Changing a nanobody against a bacterial DsrE/DsrF-like family protein

The target was a bacterial DsrE/DsrF-like family protein: MVYHADFGDPNRFNQMLTNISNRLSVYDNDPFKVKILVVAHGAGVQFFLKDLEGTPWANAQYDREAIFSRVKQLAPLGVEYYLCEITFTRNNIPKDKLRPNEFLKWVPSGVGALGELQAKGYAYIKVG

The starting nanobody, numbered sequentially along its chain, was: EVQLVESGGGLVQAGGSLRLSCVASGITLGHRVVAWYRQPPGNERDWVATIYDDVIQYADSVKGRFTVSRDNAKNTLYLQMNSLEPEDTATYYCWDRSADIWGQGTLVTVSS

Modelled complex:
Amino acid sequence: MVYHADFGDPNRFNQMLTNISNRLSVYDNDPFKVKILVVAHGAGVQFFLKDLEGTPWANAQYDREAIFSRVKQLAPLGVEYYLCEITFTRNNIPKDKLRPNEFLKWVPSGVGALGELQAKGYAYIKVG
Amino acid sequence: EVQLVESGGGLVQAGGSLRLSCVASGITLGHRVVAWYRQPPGNERDWVATIYDDVIQYADSVKGRFTVSRDNAKNTLYLQMNSLEPEDTATYYCWDRSADIWGQGTLVTVSS
């Protein structure tokens, strides 16, 4: 399955993480039984940054650490996170603003990665 | 050749402790999703715990009794099992997700 995180609404992002958690629990949290990918694009990248200073989302008000704690807890359960490089370039966000977690991976284009994953048989899941 | 080799299994009385090892060759365990599974006699293989960098998740049945650790210098994953119960009797396997390889397993028998 692949989730497209292209939105900046923290409630919708939390809903996505809950949906993912519920999906994992159907497989007993067993990372062998299911593989889930999240492709972050556009405003969706904000949830993976160290801080929002100097970004278009600098004035966003939500508990960023609580959200990222949920992101971290899902990684060993079989969730992979891909960050769109073009989004960082277009918004003048330096790559070193990404949180320094090895489970966060780069793709050249978020839309391109979604196309390639669906061609490989991943089911696309829209949140919202 | 990529290999995972489990060891440290044996017979232990209920309430006892045992430490399993999973030695990797052909891959370096750092920055990889690596997990412990167990297969009780006559049953399906069950997930036990997964480590990815410094984040560890445990199955509810072992939480608080089992601890995963990794020694990067020895390229070895450990499973420390405390307060063992007869229900913990199984063949224990390690699994590397990226290579999709399993070890051959090590048998743990917990007697009452």

All structures and binding effects here were computed, not measured in a laboratory.

Following T50R in CDR2, the binder was predicted to bind far more weakly. T50 had rested against the target's P76, whereas the arginine variant could not be placed reliably. A long, charged side chain probably fitted poorly against that small nonpolar ring. The starting design stayed the parent.

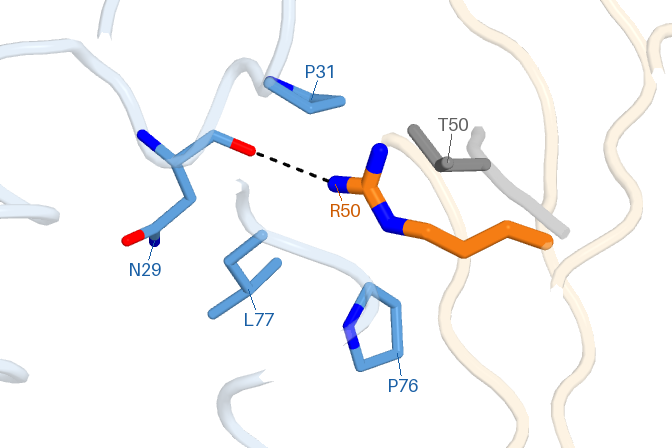
T50R near target P31, P76 and L77, with the old side chain gray, the new one orange and target residues blue. In every panel, a dashed line is a polar contact in that particular model; some don't hold up in repeat predictions, and the text doesn't count them.

With T50S, V55G and Q57R in place, the binder underperformed the parent in the predictions. All three original CDR2 residues had touched the target's P76, and Q57 had also hydrogen-bonded to target Q73. The variant had no dependable pose. Trimming two side chains may have removed useful packing, but the changes could not be judged separately.

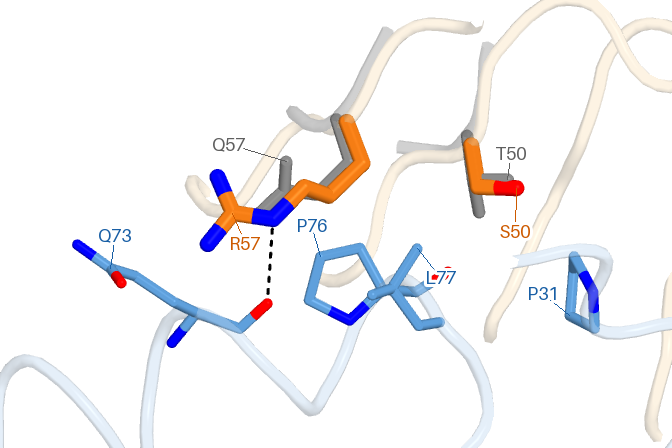
Q57R and T50S beside target Q73, P76 and L77.

The T50F, Y52R and R97H variant, modelled with the target, appeared to be a much weaker binder. In the parent, Y52 had covered target A75, P76 and F103, while R97 in CDR3 had formed a salt bridge with target E80. No convincing complex emerged, and crowding, charge on a nonpolar patch or loss of the arginine could each have contributed.

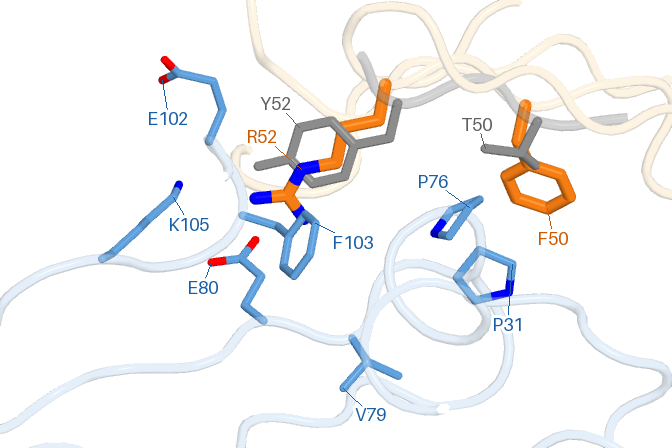
Y52R and T50F with target P76, E102 and F103.

What T50G and D53L produced was essentially unaltered predicted binding. G50 only grazed the target's P76, but binder V33 now packed against it, perhaps compensating. D53 had lacked a steady contact, and L53 merely brushed target N101. Neither change was kept.

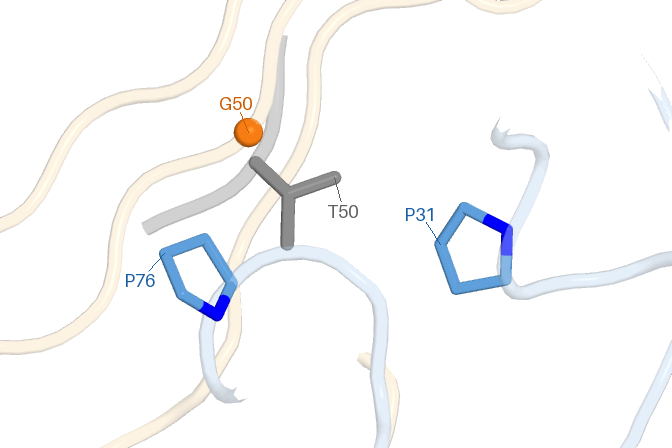
T50G beside target P31 and P76.

After Y52W and V55F, the computed affinity was far lower. Y52 and V55 had both lain against the target's P76, and their replacements left the binding position uncertain. Both changes added aromatic bulk, so I suspect there was too little room around that helix.

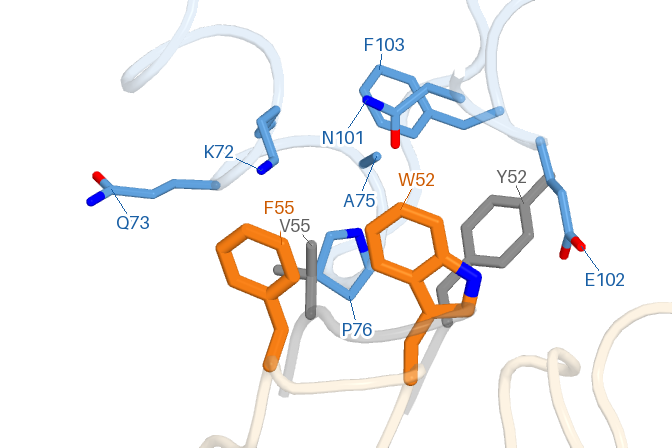
Y52W and V55F near target Q73, A75, P76 and F103.

Following G30S, H31N and Y52V, the binder was predicted to bind more strongly. In CDR1, position 30 still had no steady contact, and N31 lay against target E102 as histidine had. V52 retained tyrosine's contacts with target A75, P76 and F103, while binder D53 gained a hydrogen bond to the E102 backbone. The smaller valine may have let CDR2 settle closer, although no change was isolated. This variant became the parent.

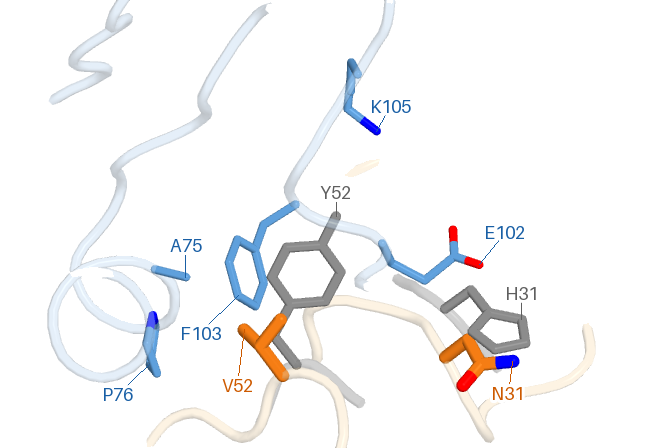
Y52V and H31N with target A75, P76, E102 and F103.

With A99S in place, the binder roughly matched the parent's predicted binding. Neither residue at this CDR3 position touched the target steadily, so the added hydroxyl apparently had little to offer. Alanine stayed.

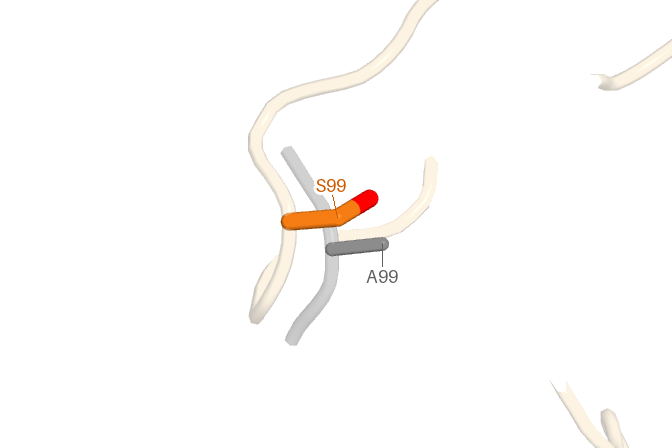
A99S, with no target residue close enough to be drawn.

The R97W variant was modelled as a far weaker binder. R97 had packed against the target's G78 in this parent, and the tryptophan version found no trustworthy pose. A broad, rigid ring was probably a poor substitute for a flexible, positive side chain near target E80.

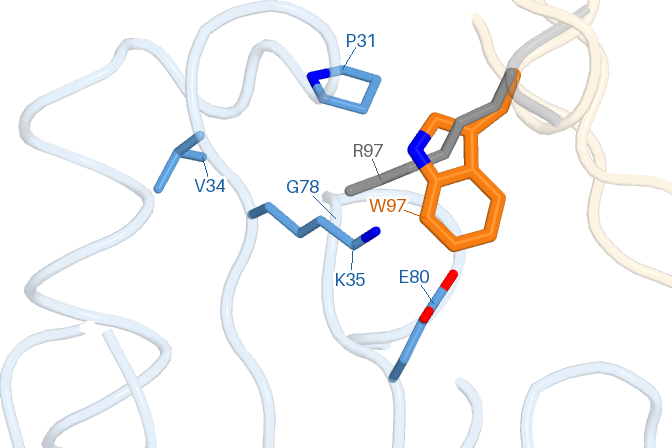
R97W near target V34, G78 and E80, with the variant laid onto the earlier design's pose.

Together, I56T and S98H produced tighter predicted binding. T56 brushed target P76 as well as Q73, which isoleucine had also grazed, and H98, like serine, had no steady contact. The clearer differences lay elsewhere: the backbones of binder N31 and D53 gained hydrogen bonds to target E102, and D53 took over from V52 in packing on target F103. The benefit may therefore have been indirect. Both changes were carried into the new parent.

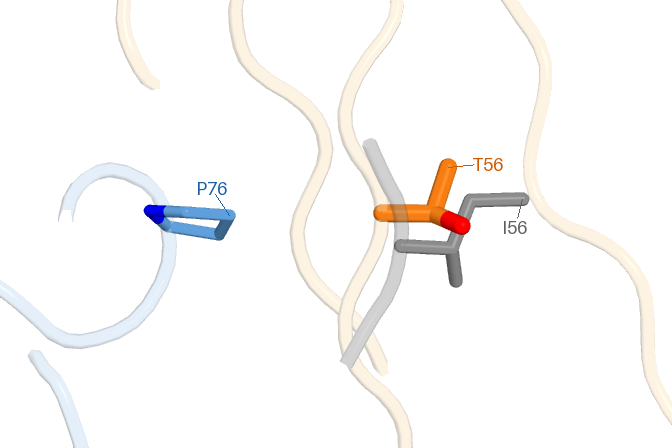
I56T beside target P76.

After N31V, the predicted affinity was about the same. N31 had packed on target E102 and bonded through its backbone to E102 and K105, whereas valine just skimmed K105. New contacts, a hydrogen bond from binder T50 to the target's P76 backbone and packing of binder V52 on F103, may have offset the loss. N31 was retained.

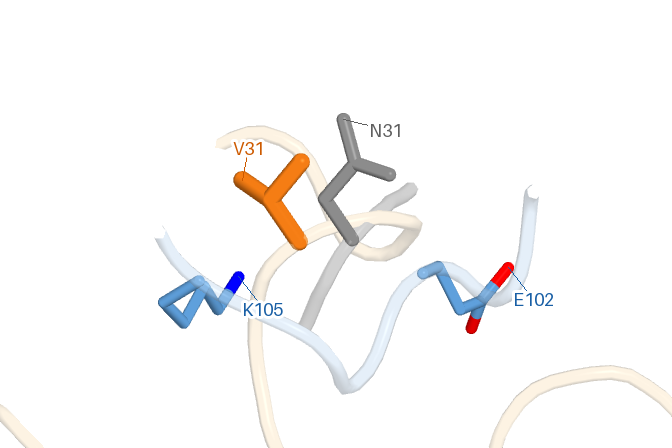
N31V with target E102 and K105.

Following V55N and T56Y, the binder was expected to bind much more weakly. V55 had packed on target K72, Q73 and P76, but asparagine lost Q73, and Y56 only grazed P76. Binder N31 also lost its backbone bond to target E102, although T50 and V52 made the same gains as with N31V. A polar residue at 55 may have suited the helix surface less well, but the tyrosine could also have been responsible.

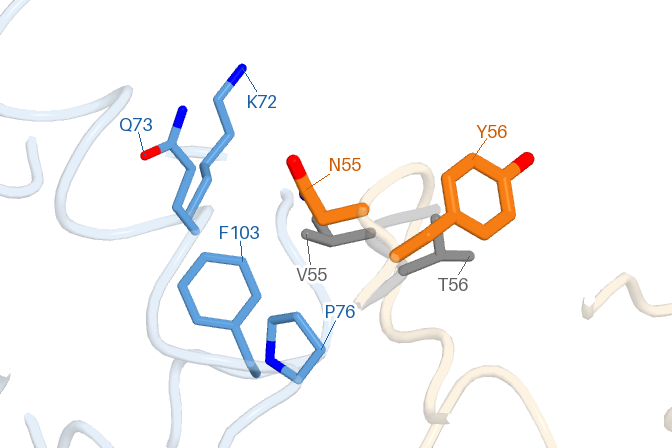
V55N and T56Y near target K72, Q73 and P76.

With N31K, D53R and T56S in place, the binder fell far below the parent in the predictions. D53 had by then become well connected, hydrogen-bonding to target N101 and E102 and packing on F103, despite sitting near E102's like charge. The variant could not be positioned with confidence. Adding positive charge near that glutamate looked sensible on paper, but the longer side chains may have disrupted a close fit.

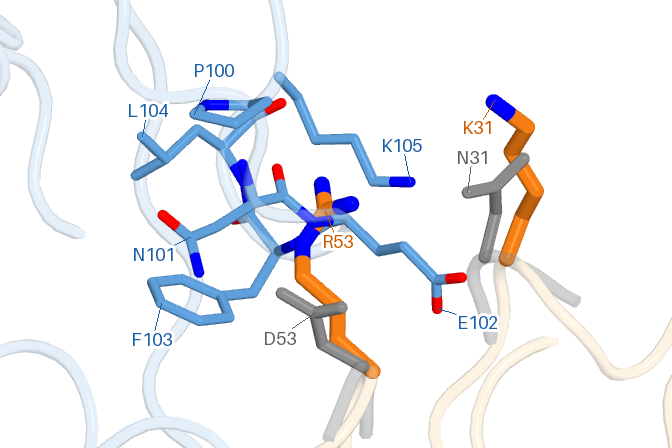
D53R and N31K near target N101, E102 and K105, with the variant laid onto the earlier design's pose.

The V52I and D53L variant appeared far weaker in the modelled complex. I52 kept target A75 and P76 and added F103, but L53 only skimmed the loop that aspartate had bonded to. Binder N31 and R70 lost their polar links to target E102, and R97 lost its bond to the target's V34 backbone. D53L had been tolerated alongside T50G, before D53 had steady contacts. It plausibly cost more now, though isoleucine's bulk may also have mattered.

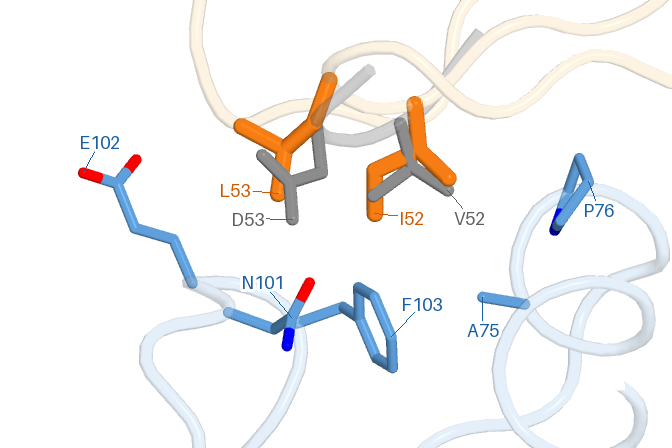
D53L and V52I with target P76, N101, E102 and F103.

What R97L produced was much weaker predicted binding. In this parent, R97 had hydrogen-bonded to the target backbone at P31, V34 and G78, packed on K35 and G78, and paired with E80. The leucine variant gave no reliable complex. Leucine could supply neither the hydrogen bonds nor the charge, which, taken with R97W, suggested a need for arginine's polar tip.

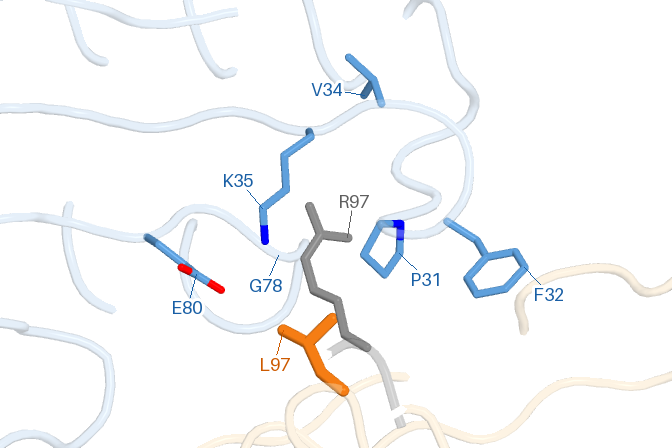
R97L near target P31, V34, G78 and E80.

After N31D, the computed affinity was essentially unchanged. D31 kept the backbone hydrogen bond to target E102, while the packing on E102 and the bond to K105 disappeared. As with valine, asparagine's side chain seemed dispensable, but the parent stayed as it was.

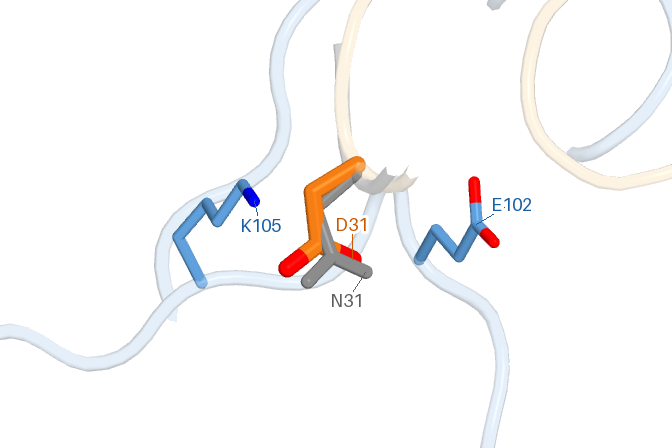
N31D beside target E102 and K105.

Following Q57F and W95Y, the binder was predicted to bind far more weakly. Q57 had hydrogen-bonded to the side chain and backbone of target Q73, and W95 in CDR3 had packed on target P31 and F32. The variant's pose was unresolved. Phenylalanine could not make those bonds and tyrosine offered a smaller ring system, so either might explain the drop.

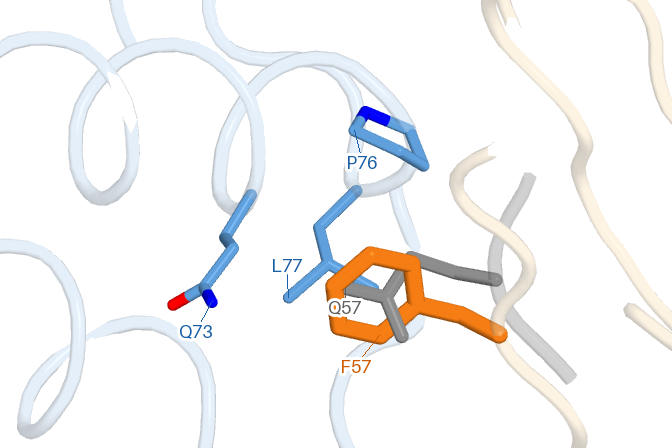
Q57F with target Q73, P76 and L77.

With V33N in place, the binder outperformed the parent in the predictions. V33 in CDR1 had made no steady contact, and asparagine only brushed target A75 and E102. Elsewhere, binder H98 gained hydrogen bonds to target E80 and E102, and V52 packed on E102. The backbones of binder N31 and D53 lost their bonds to E102, but D53 also escaped its close approach to that like charge. The gain probably came from this rearrangement, and the variant became the parent.

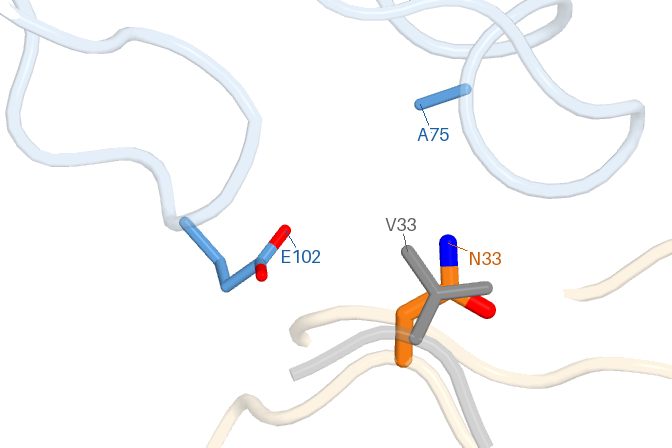
V33N beside target A75 and E102.

The Q57R variant was modelled as a weaker binder. Arginine kept the packing on target P76 and L77 and the bond to the Q73 backbone, but lost the bond to Q73's side chain. Binder V52 and H98 lost contact with target E102, while V52 and D53 picked up F103. Glutamine's shorter amide seemed the better match for Q73, and it stayed.

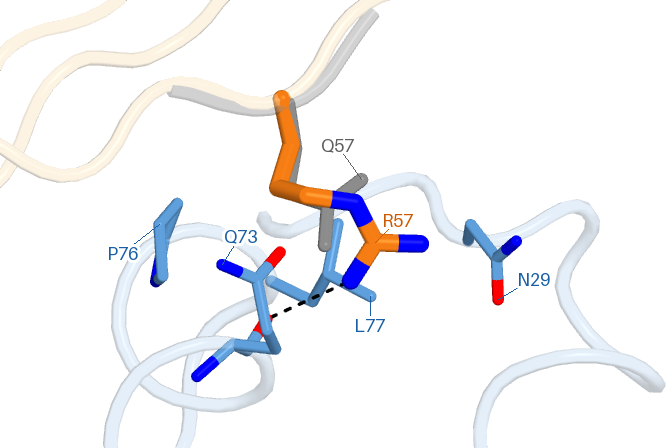
Q57R with target Q73, P76 and L77.

N31K on its own produced weaker predicted binding. Lysine packed on target E102, which asparagine had only grazed in this parent, but formed no salt bridge. Binder V52 and H98 again lost E102, as V52 and D53 gained F103. Lysine may have displaced more useful partners of that glutamate, and the change was dropped.

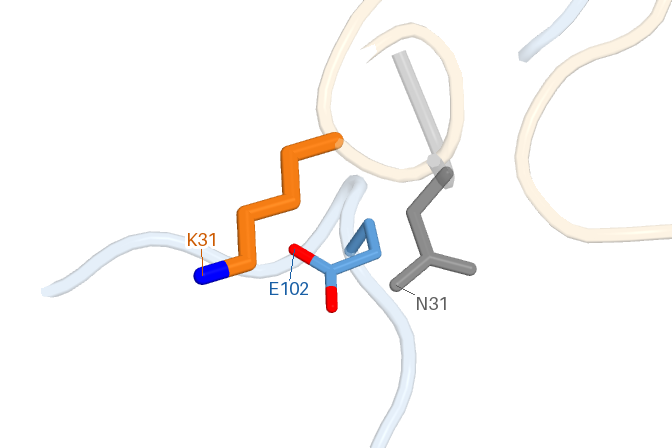
N31K beside target E102, with the old binder laid onto the new pose.

The best design overall was the V33N variant, which also carried G30S, H31N, Y52V, I56T and S98H. It was predicted to bind far better than the start, with a confidently modelled interface.

Its sequence was: EVQLVESGGGLVQAGGSLRLSCVASGITLSNRNVAWYRQPPGNERDWVATIVDDVTQYADSVKGRFTVSRDNAKNTLYLQMNSLEPEDTATYYCWDRHADIWGQGTLVTVSS

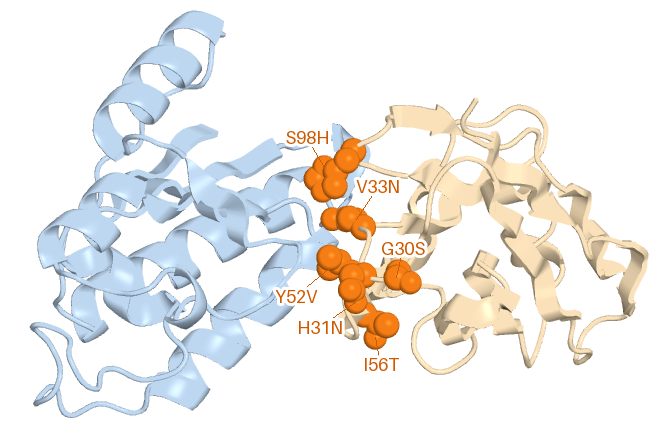
The final complex, with the target pale blue, the binder pale orange and side chains that differ from the start as orange spheres.

Overall, the predictions favored an aromatic face against the target's N29 to F32 stretch, supplied by binder framework residues Y37, W47 and W102 together with W95. Y37 also hydrogen-bonded to target D30 and the F32 backbone. Those framework positions were never varied, so their importance was inferred from contacts alone. Around target P76, the predictions favored compact side chains, T50, V52 and V55, with Q57 bonding to target Q73.

On the polar side, they favored arginine at binder position 97 to reach the target backbone at P31 and V34, D53 against target N101 and E102, and N33 alongside an H98 that bonded to target E80 and E102. Position 99 tolerated serine, and position 31 tolerated valine or aspartate. The things to avoid, by these predictions, were bulky replacements around target P76, nonpolar residues at binder 97, arginine at 57, and lysine at 31, however attractive its charge looked beside target E102.